# Exploring a nanobody interface with ParE

The target is the plasmid stabilization protein ParE from Roseovarius.

Target sequence: MPGSYRFSRRTAERLSEIATWTNATFGPAQADRCERLFIDRLAALTEGRVQTRPLSRLTGAAHHETLTTLKVGRHLLILLPEPQGWVVIDILHDAQNLTDRDFDQEEP

Starting nanobody, numbered sequentially along the chain: QVQLVESGGGLVRTGGSLRLSCAASGSDSRVLYMKWYRQAPGLQREWIATIYFNGKTRYASSVEGRFTGSRENEETVYLYLNNLEPEDTAVYYCEVYYIEGSGPYWGQGTQVTVSS

Here is the predicted structure of the unmutated complex.
């Protein structure tokens, strides 16, 4: 198998929160499609069909240099690389708010 | 290996109710979500409900207010079908996806038939 991924515990909670928000904003069908896009995009990443981009390229912040990103529609997945894959440590809706964020998360 | 077993389908009259069950087994990983879909002959599979690991639920517009999903435990969910109409006739499928990126896994489905 190519690489793998997992969600941190906190990110699993954020997924349900994003789905609830998307449901209220754009309707229930869109929320389901959005979740499918996350899963499909992560599958593409593990199969080597897409590449991540460094978070530091977007923010310029030194403490973001170990993290990478993967865009999915209007969302940005924040990924921590591991030897055999990635941990999804956050999901953000608006990239404009990335500069001041602190991605301080415990791994599951 | 992961297995899903749906149950609780059957024949019911218009206006009737059913409770469907879905039980997943065979994984040591934690469930991220379980979803219900349905498929009538000749139509595409339709998403109808999602039950997240934390108990939150979401529903398709076509069933909102009539169907209720709930989580019994980590790997078991129910779907309560109320005020059933003939257009609800379909095979109902359960899907599970795990936090460690494992899935989706599907069950074999349970038939719901709503008579006039």
């Amino acid at each position: 198998m190519p690489g793998s991924y997992r969600f941190s515990r906190r990110t699993a909670e954020r997924l349900s929160e994003i789905a609830t928000w998307t449901n209220a904003t754009f309707g229930p069908a869109q929320a389901d499609r959005c979740e499918r896009l996350f899963i499909d995009r992560l599958a593409a990443l593990t199969e080597g069909r897409v590449q991540t981009r460094p978070l530091s390229r977007l923010t310029g912040a030194a403490h973001h240099e170990t993290l990478t990103t993967l865009k999915v529609g209007r969302h940005l997945l924040i990924l921590l690389p591991e030897p055999q894959g990635w941990v999804v440590i956050d999901i953000l809706h608006d990239a404009q708010n990335l500069t001041d964020r602190d991605f301080d998360q415990e791994e599951p | 290996q992961v297995q899903l077993v749906e149950s609780g389908g059957g024949l019911v009259r218009t206006g009737g109710s059913l409770r469907l069950s879905c039980a997943a087994s065979g994984s040591d990983s934690r469930v991220l979500y379980m979803k219900w879909y349905r498929q009538a002959p000749g139509l595409q599979r339709e998403w109808i409900a999602t039950i997240y690991f934390n108990g939150k639920t979401r529903y398709a517009s076509s069933v909102e207010g009539r169907f209720t999903g709930s989580r019994e435990n980590e790997e078991t969910v129910y779907l309560y079908l109320n005020n059933l109409e003939p257009e609800d006739t379909a095979v109902y499928y359960c899907e599970v996806y795990y936090i460690e990126g494992s899935g989706p896994y599907w069950g074999q489905g349970t038939q719901v038939t709503v008579s006039s």

All structures and effects described here are computed, and none has been confirmed by experiment.

## 1. Position 101 in CDR3

If only better binding counts, does changing the binder's G to R at position 101 qualify?

Prediction: It doesn't; binding falls below that of the reference, the best design so far and here the starting one. Glycine grazes target Y5 and R6, while arginine grazes only Y5. Binder Y37 gains a hydrogen bond to target D32, but binder L32 and N54 lose contacts with target L15 and S16. The long, charged side chain may unsettle the fit.

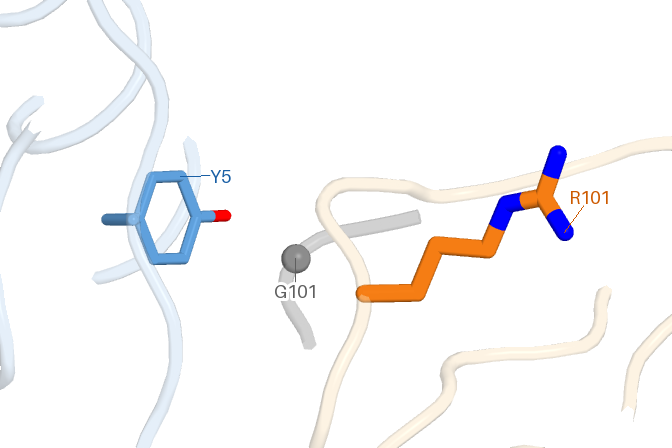
G to R at position 101 near target Y5, with the old side chain gray, the new one orange and target residues blue. Throughout, dashed lines are the polar contacts of just the one model drawn; the text counts only contacts that most of the models share.

## 2. Position 52 in CDR2

How would Y to F at position 52 alter the binder's engagement with ParE?

Prediction: It weakens engagement. Both rings rest against target S16 and E35, and phenylalanine also reaches A19. However, it lacks the hydroxyl that hydrogen-bonds to E35, and the extra packing apparently cannot replace that bond.

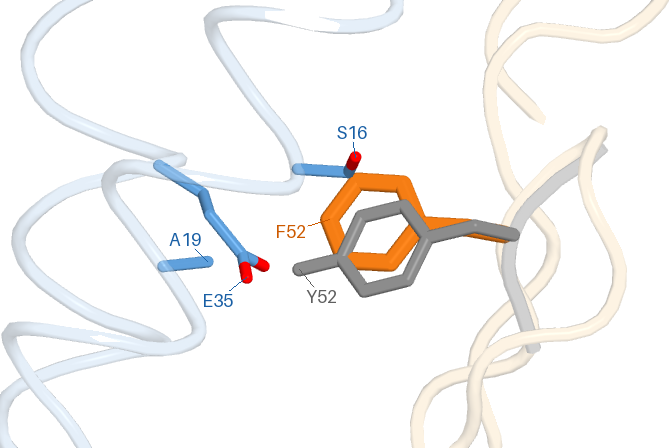
Y to F at position 52, with target S16, A19 and E35.

## 3. Position 53 in CDR2

Does F to I at position 53 compromise recognition of the target?

Prediction: No, recognition improves. Isoleucine keeps phenylalanine's contacts with target A12 and E13. Meanwhile, binder Y37 gains a hydrogen bond to target D32, and binder W47 and Y52 reach target A29 and L15, respectively. The smaller side chain may let the binder settle against the helices. This candidate becomes the reference.

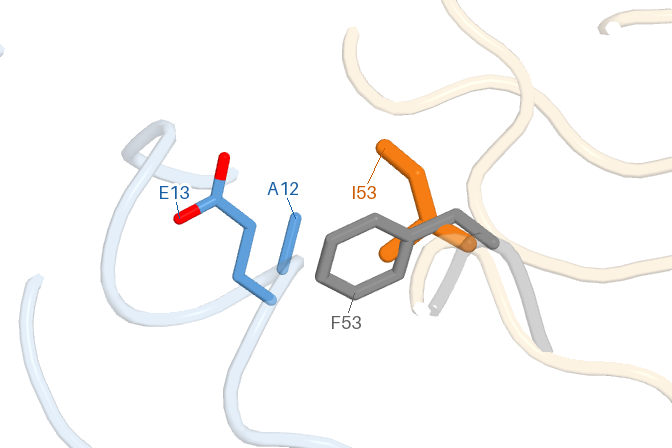
F to I at position 53, with target A12 and E13.

## 4. Position 101 in CDR3

With I53 now in the binder, what is the effect of G to R at position 101?

Prediction: Strongly negative. Glycine lightly brushes target Y5 and R6, but with arginine the binder cannot be placed reliably. Crowding or repulsion near target R6 is possible, though there are no dependable contacts to confirm either.

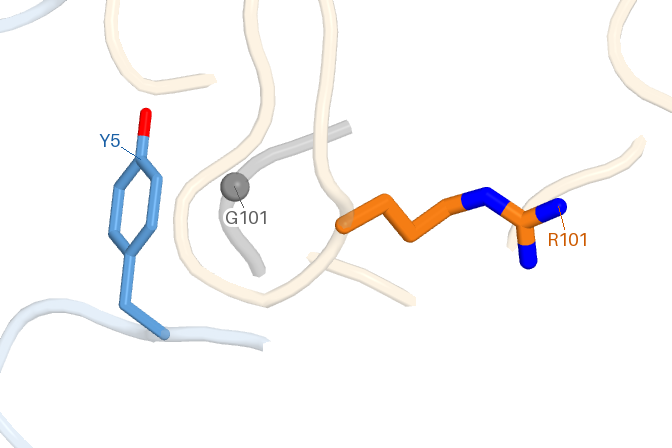
G to R at position 101, with target Y5.

## 5. Position 58 in CDR2

Does R to S at position 58 enhance binding?

Prediction: No, it greatly reduces binding. In the reference, arginine lies against target A19; with serine, the arrangement of the complex becomes uncertain. Serine may be too short to reach this helix.

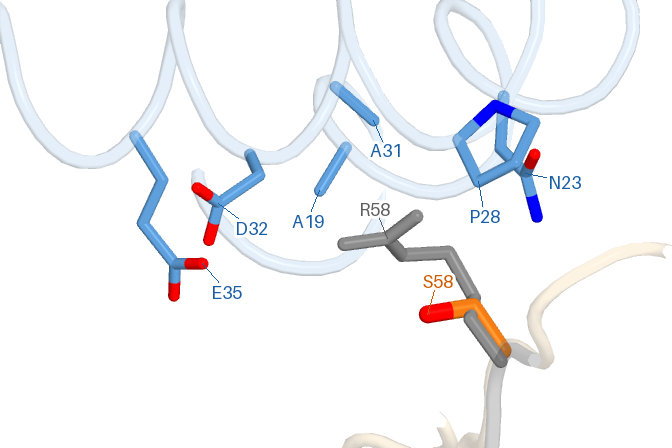
R to S at position 58, with target A19, N23, P28, A31, D32 and E35.

## 6. Position 99 in CDR3

Is it true that I to Y at position 99 would impair recognition?

Prediction: True, and severely. Tyrosine preserves isoleucine's backbone hydrogen bond to target F7 and its packing against F7 and A12. Elsewhere, binder Y52 loses target L15, binder I53 and N54 lose target E13, and binder K35 comes close to the like-charged target R36. The rigid ring may push CDR2 out of position.

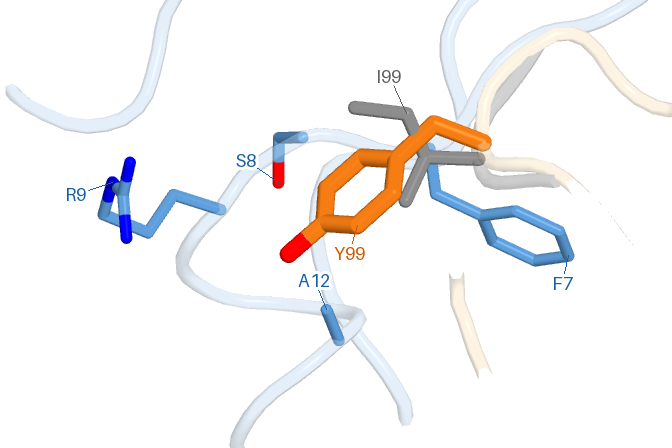
I to Y at position 99, with target F7, S8, R9 and A12.

## 7. Position 101 in CDR3

Does G to S at position 101 qualify as an improvement?

Prediction: It doesn't; binding is about flat. Where glycine only skims the target strand, serine nestles against Y5 and hydrogen-bonds to its backbone. A small, uncharged side chain seems to fit, but added contacts need not bring a net gain.

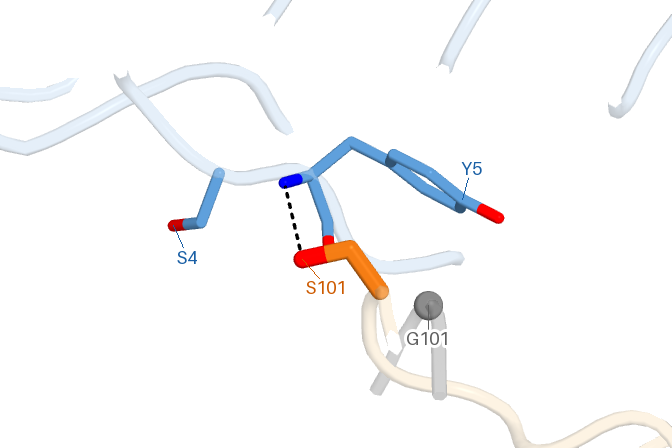
G to S at position 101, with target S4 and Y5.

## 8. Position 32 in CDR1

What would L to A at position 32 do to engagement?

Prediction: It weakens engagement sharply. Leucine sits against target F7, A12 and L15, a hydrophobic patch spanning strand and helix. With alanine, no trustworthy binding arrangement emerges, plausibly because a methyl group cannot fill that space.

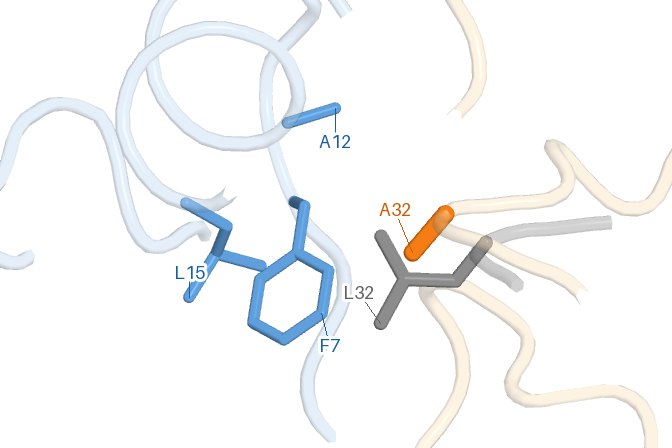
L to A at position 32, with target F7, A12 and L15.

## 9. Position 54 in CDR2

Does recognition suffer with N to G at position 54?

Prediction: Yes, it is compromised. Asparagine hydrogen-bonds to target S16 and the backbone of E13, whereas glycine makes no lasting contact. Removing the amide probably costs a polar anchor and may also loosen the loop.

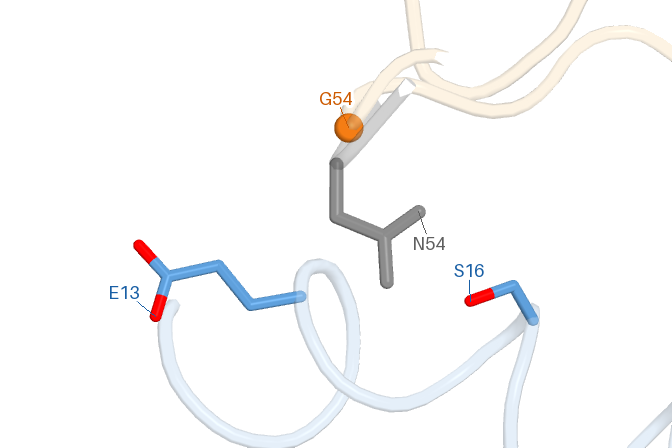
N to G at position 54, with target E13 and S16.

## 10. Position 33 in CDR1

What is the effect of Y to H at position 33?

Prediction: Negative. Tyrosine presses against target L15, while histidine only brushes L15 and E35. The smaller, more polar ring likely covers the hydrophobic leucine less well.

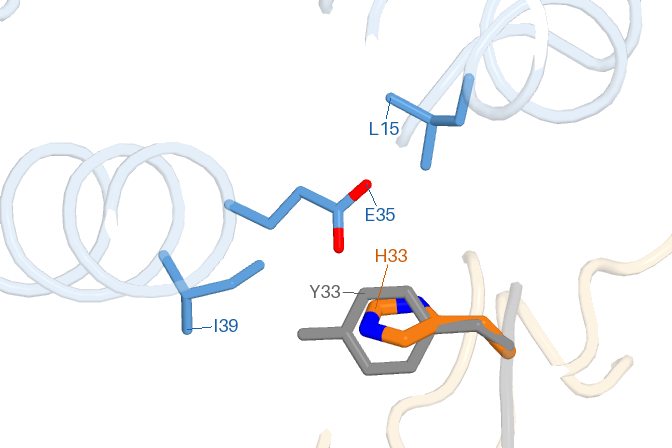
Y to H at position 33, with target L15, E35 and I39.

## 11. Position 99 in CDR3

Does the variant with I to R at position 99 bind more strongly?

Prediction: No, binding is essentially unaltered. Arginine keeps the backbone bond to target F7 and the packing against F7 and A12. It adds contact with target R9 and a salt bridge to E107, without evident benefit. Its flexible stem may stand in for isoleucine in a way that tyrosine's ring cannot.

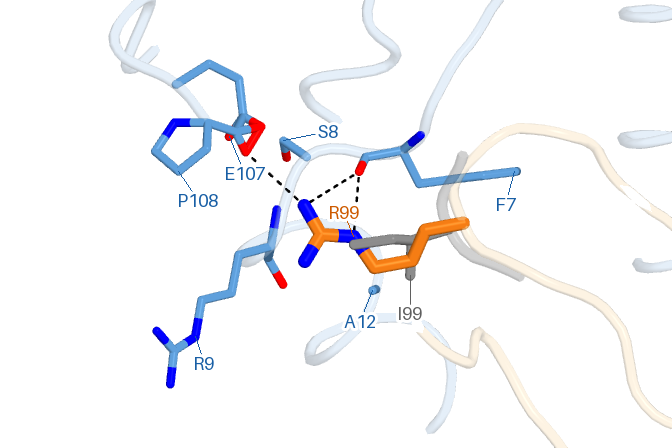
I to R at position 99, with target F7, S8, R9, A12, E107 and P108.

## 12. Position 97 in CDR3

True or false: would Y to N at position 97 impair recognition?

Prediction: False; recognition improves. Tyrosine hydrogen-bonds to target Y5 and leans on I39, while asparagine merely grazes I39. Binder Y33 gains packing against target E35, so removing bulk may help neighbors settle, although the contacts do not fully explain the gain. This candidate becomes the reference, carrying both I53 and N97.

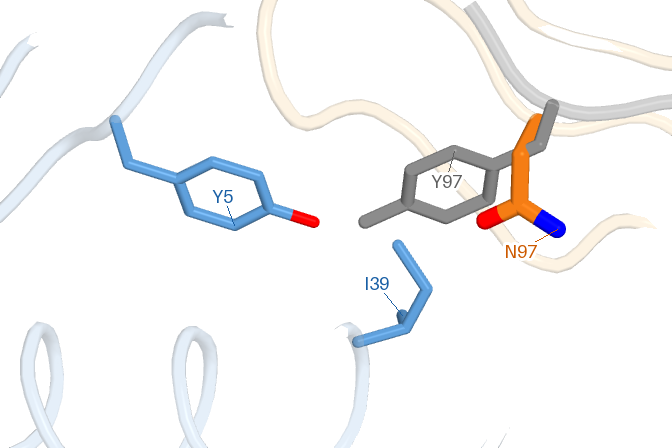
Y to N at position 97, with target Y5 and I39.

## 13. Position 30 in CDR1

Does R to L at position 30 earn a place by improving binding?

Prediction: It doesn't; binding stays about level. The binder's arginine sits near the equally positive target R9, and leucine replaces that pairing with packing. The repulsion may have cost little, perhaps because water screens it.

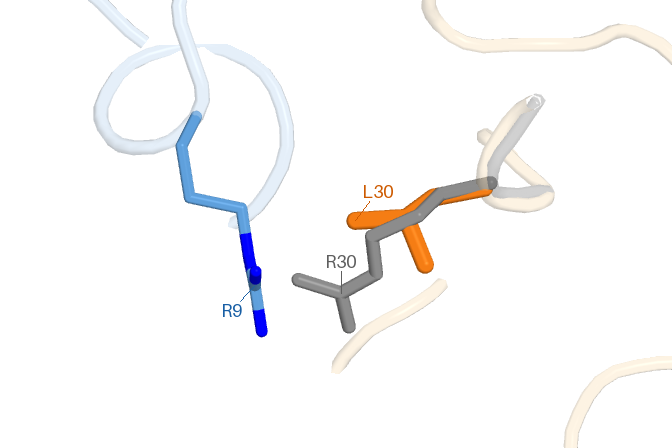
R to L at position 30, with target R9.

## 14. Position 58 in CDR2

How does engagement respond to R to Y at position 58?

Prediction: It weakens. Arginine contacts target A19 and hydrogen-bonds to N23 and the P28 backbone. Tyrosine keeps A19 but bonds instead to target T20 and the S16 backbone. Binder W47 and N54 also lose hydrogen bonds, to target D32 and E13. Taken with the serine result, this suggests that arginine's reach and hydrogen-bonding tip both matter.

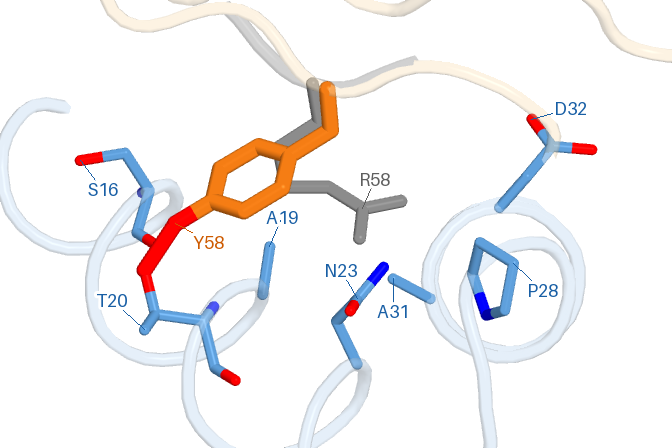
R to Y at position 58, with target S16, A19, T20, N23, P28, A31 and D32.

## 15. Position 99 in CDR3

Now that the binder carries N97, does I to R at position 99 compromise recognition?

Prediction: No, recognition is largely unaffected. The contacts with target F7 and A12 persist. Arginine lies against the like-charged target R9, this time without a salt bridge to E107, while binder R30 and E100 lose contact with target R9 and R6. The similar outcome suggests that the bridge mattered little.

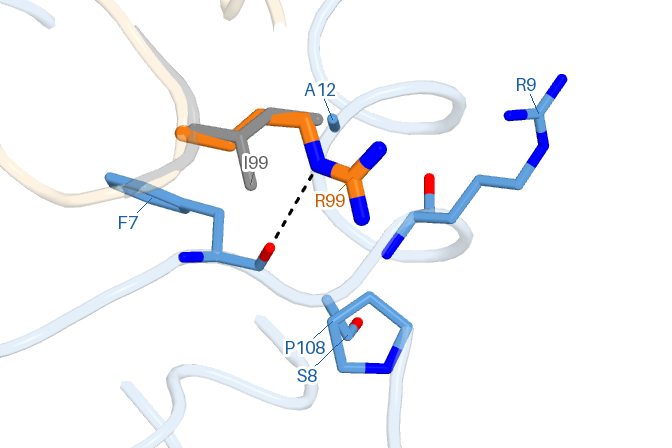
I to R at position 99, with target F7, S8, R9, A12 and P108.

## 16. Position 101 in CDR3

What effect does G to D at position 101 have on binding?

Prediction: Strongly negative. In this reference, glycine forms a backbone hydrogen bond with target Y5. Aspartate keeps it and adds contact with target S4, but binder Y52, I53 and N54 lose contacts at target L15 and E13. Since arginine also fares poorly and serine is tolerated, this site seems to prefer small, uncharged residues.

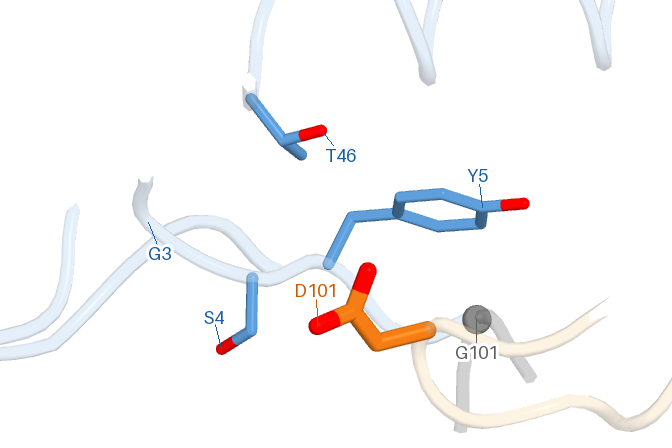
G to D at position 101, with target G3, S4, Y5 and T46.

## 17. Position 95 in CDR3

Does E to R at position 95 enhance binding?

Prediction: No, it reduces binding considerably. Glutamate forms a salt bridge with target R36, whereas arginine sets two positive charges side by side. Binder Y37 also loses its hydrogen bond to R36, and binder E100 its contact with target R6. Turning attraction into repulsion is the likely cause.

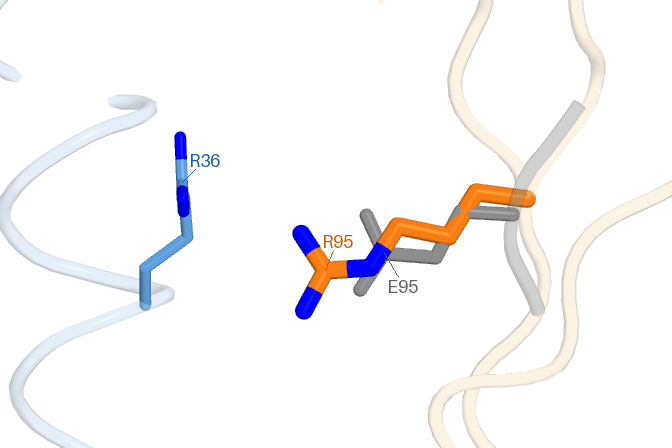
E to R at position 95, with target R36.

## What ParE wants from a binder

The best design is candidate 12, which combines F to I at position 53 with Y to N at position 97. It is predicted to bind far better than the starting nanobody, with a confidently modelled interface.

Final sequence: QVQLVESGGGLVRTGGSLRLSCAASGSDSRVLYMKWYRQAPGLQREWIATIYINGKTRYASSVEGRFTGSRENEETVYLYLNNLEPEDTAVYYCEVNYIEGSGPYWGQGTQVTVSS

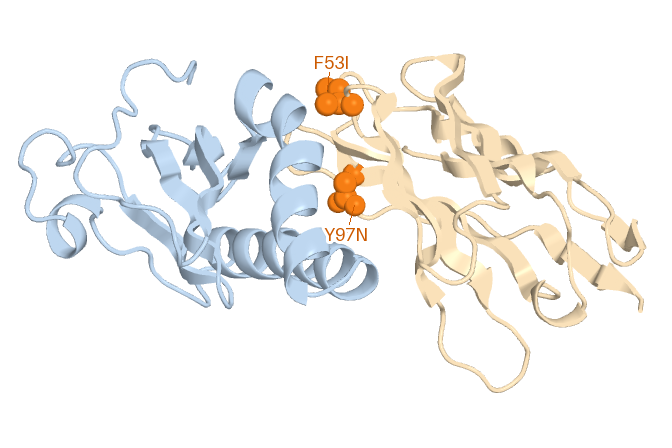
The whole final complex, with the target pale blue, the binder pale orange and side chains that differ from the start as orange spheres.

The predictions favor hydrophobic cover for target F7, A12 and L15, supplied by binder L32, Y33 and I99. Along the target strand, they favor backbone pairing from binder positions 99 and 101, with isoleucine or arginine at 99 and glycine or serine at 101.

On the helices, they favor well-placed polar partners: binder Y52 for target E35, N54 for E13 and S16, R58 for N23 and the P28 backbone, and E95 for R36. Binder K35, Y37 and W47 also engage target D32 in the final model, but no candidate tests them.

The predictions prefer isoleucine at binder position 53 and asparagine at 97 to the original aromatic rings. They argue against trimming L32 or Y33, replacing the polar anchors, putting tyrosine at 99, or placing a charge at 101 or a positive one at 95. Throughout, an extra local contact appears to be worth less than preserving the fit of the whole interface.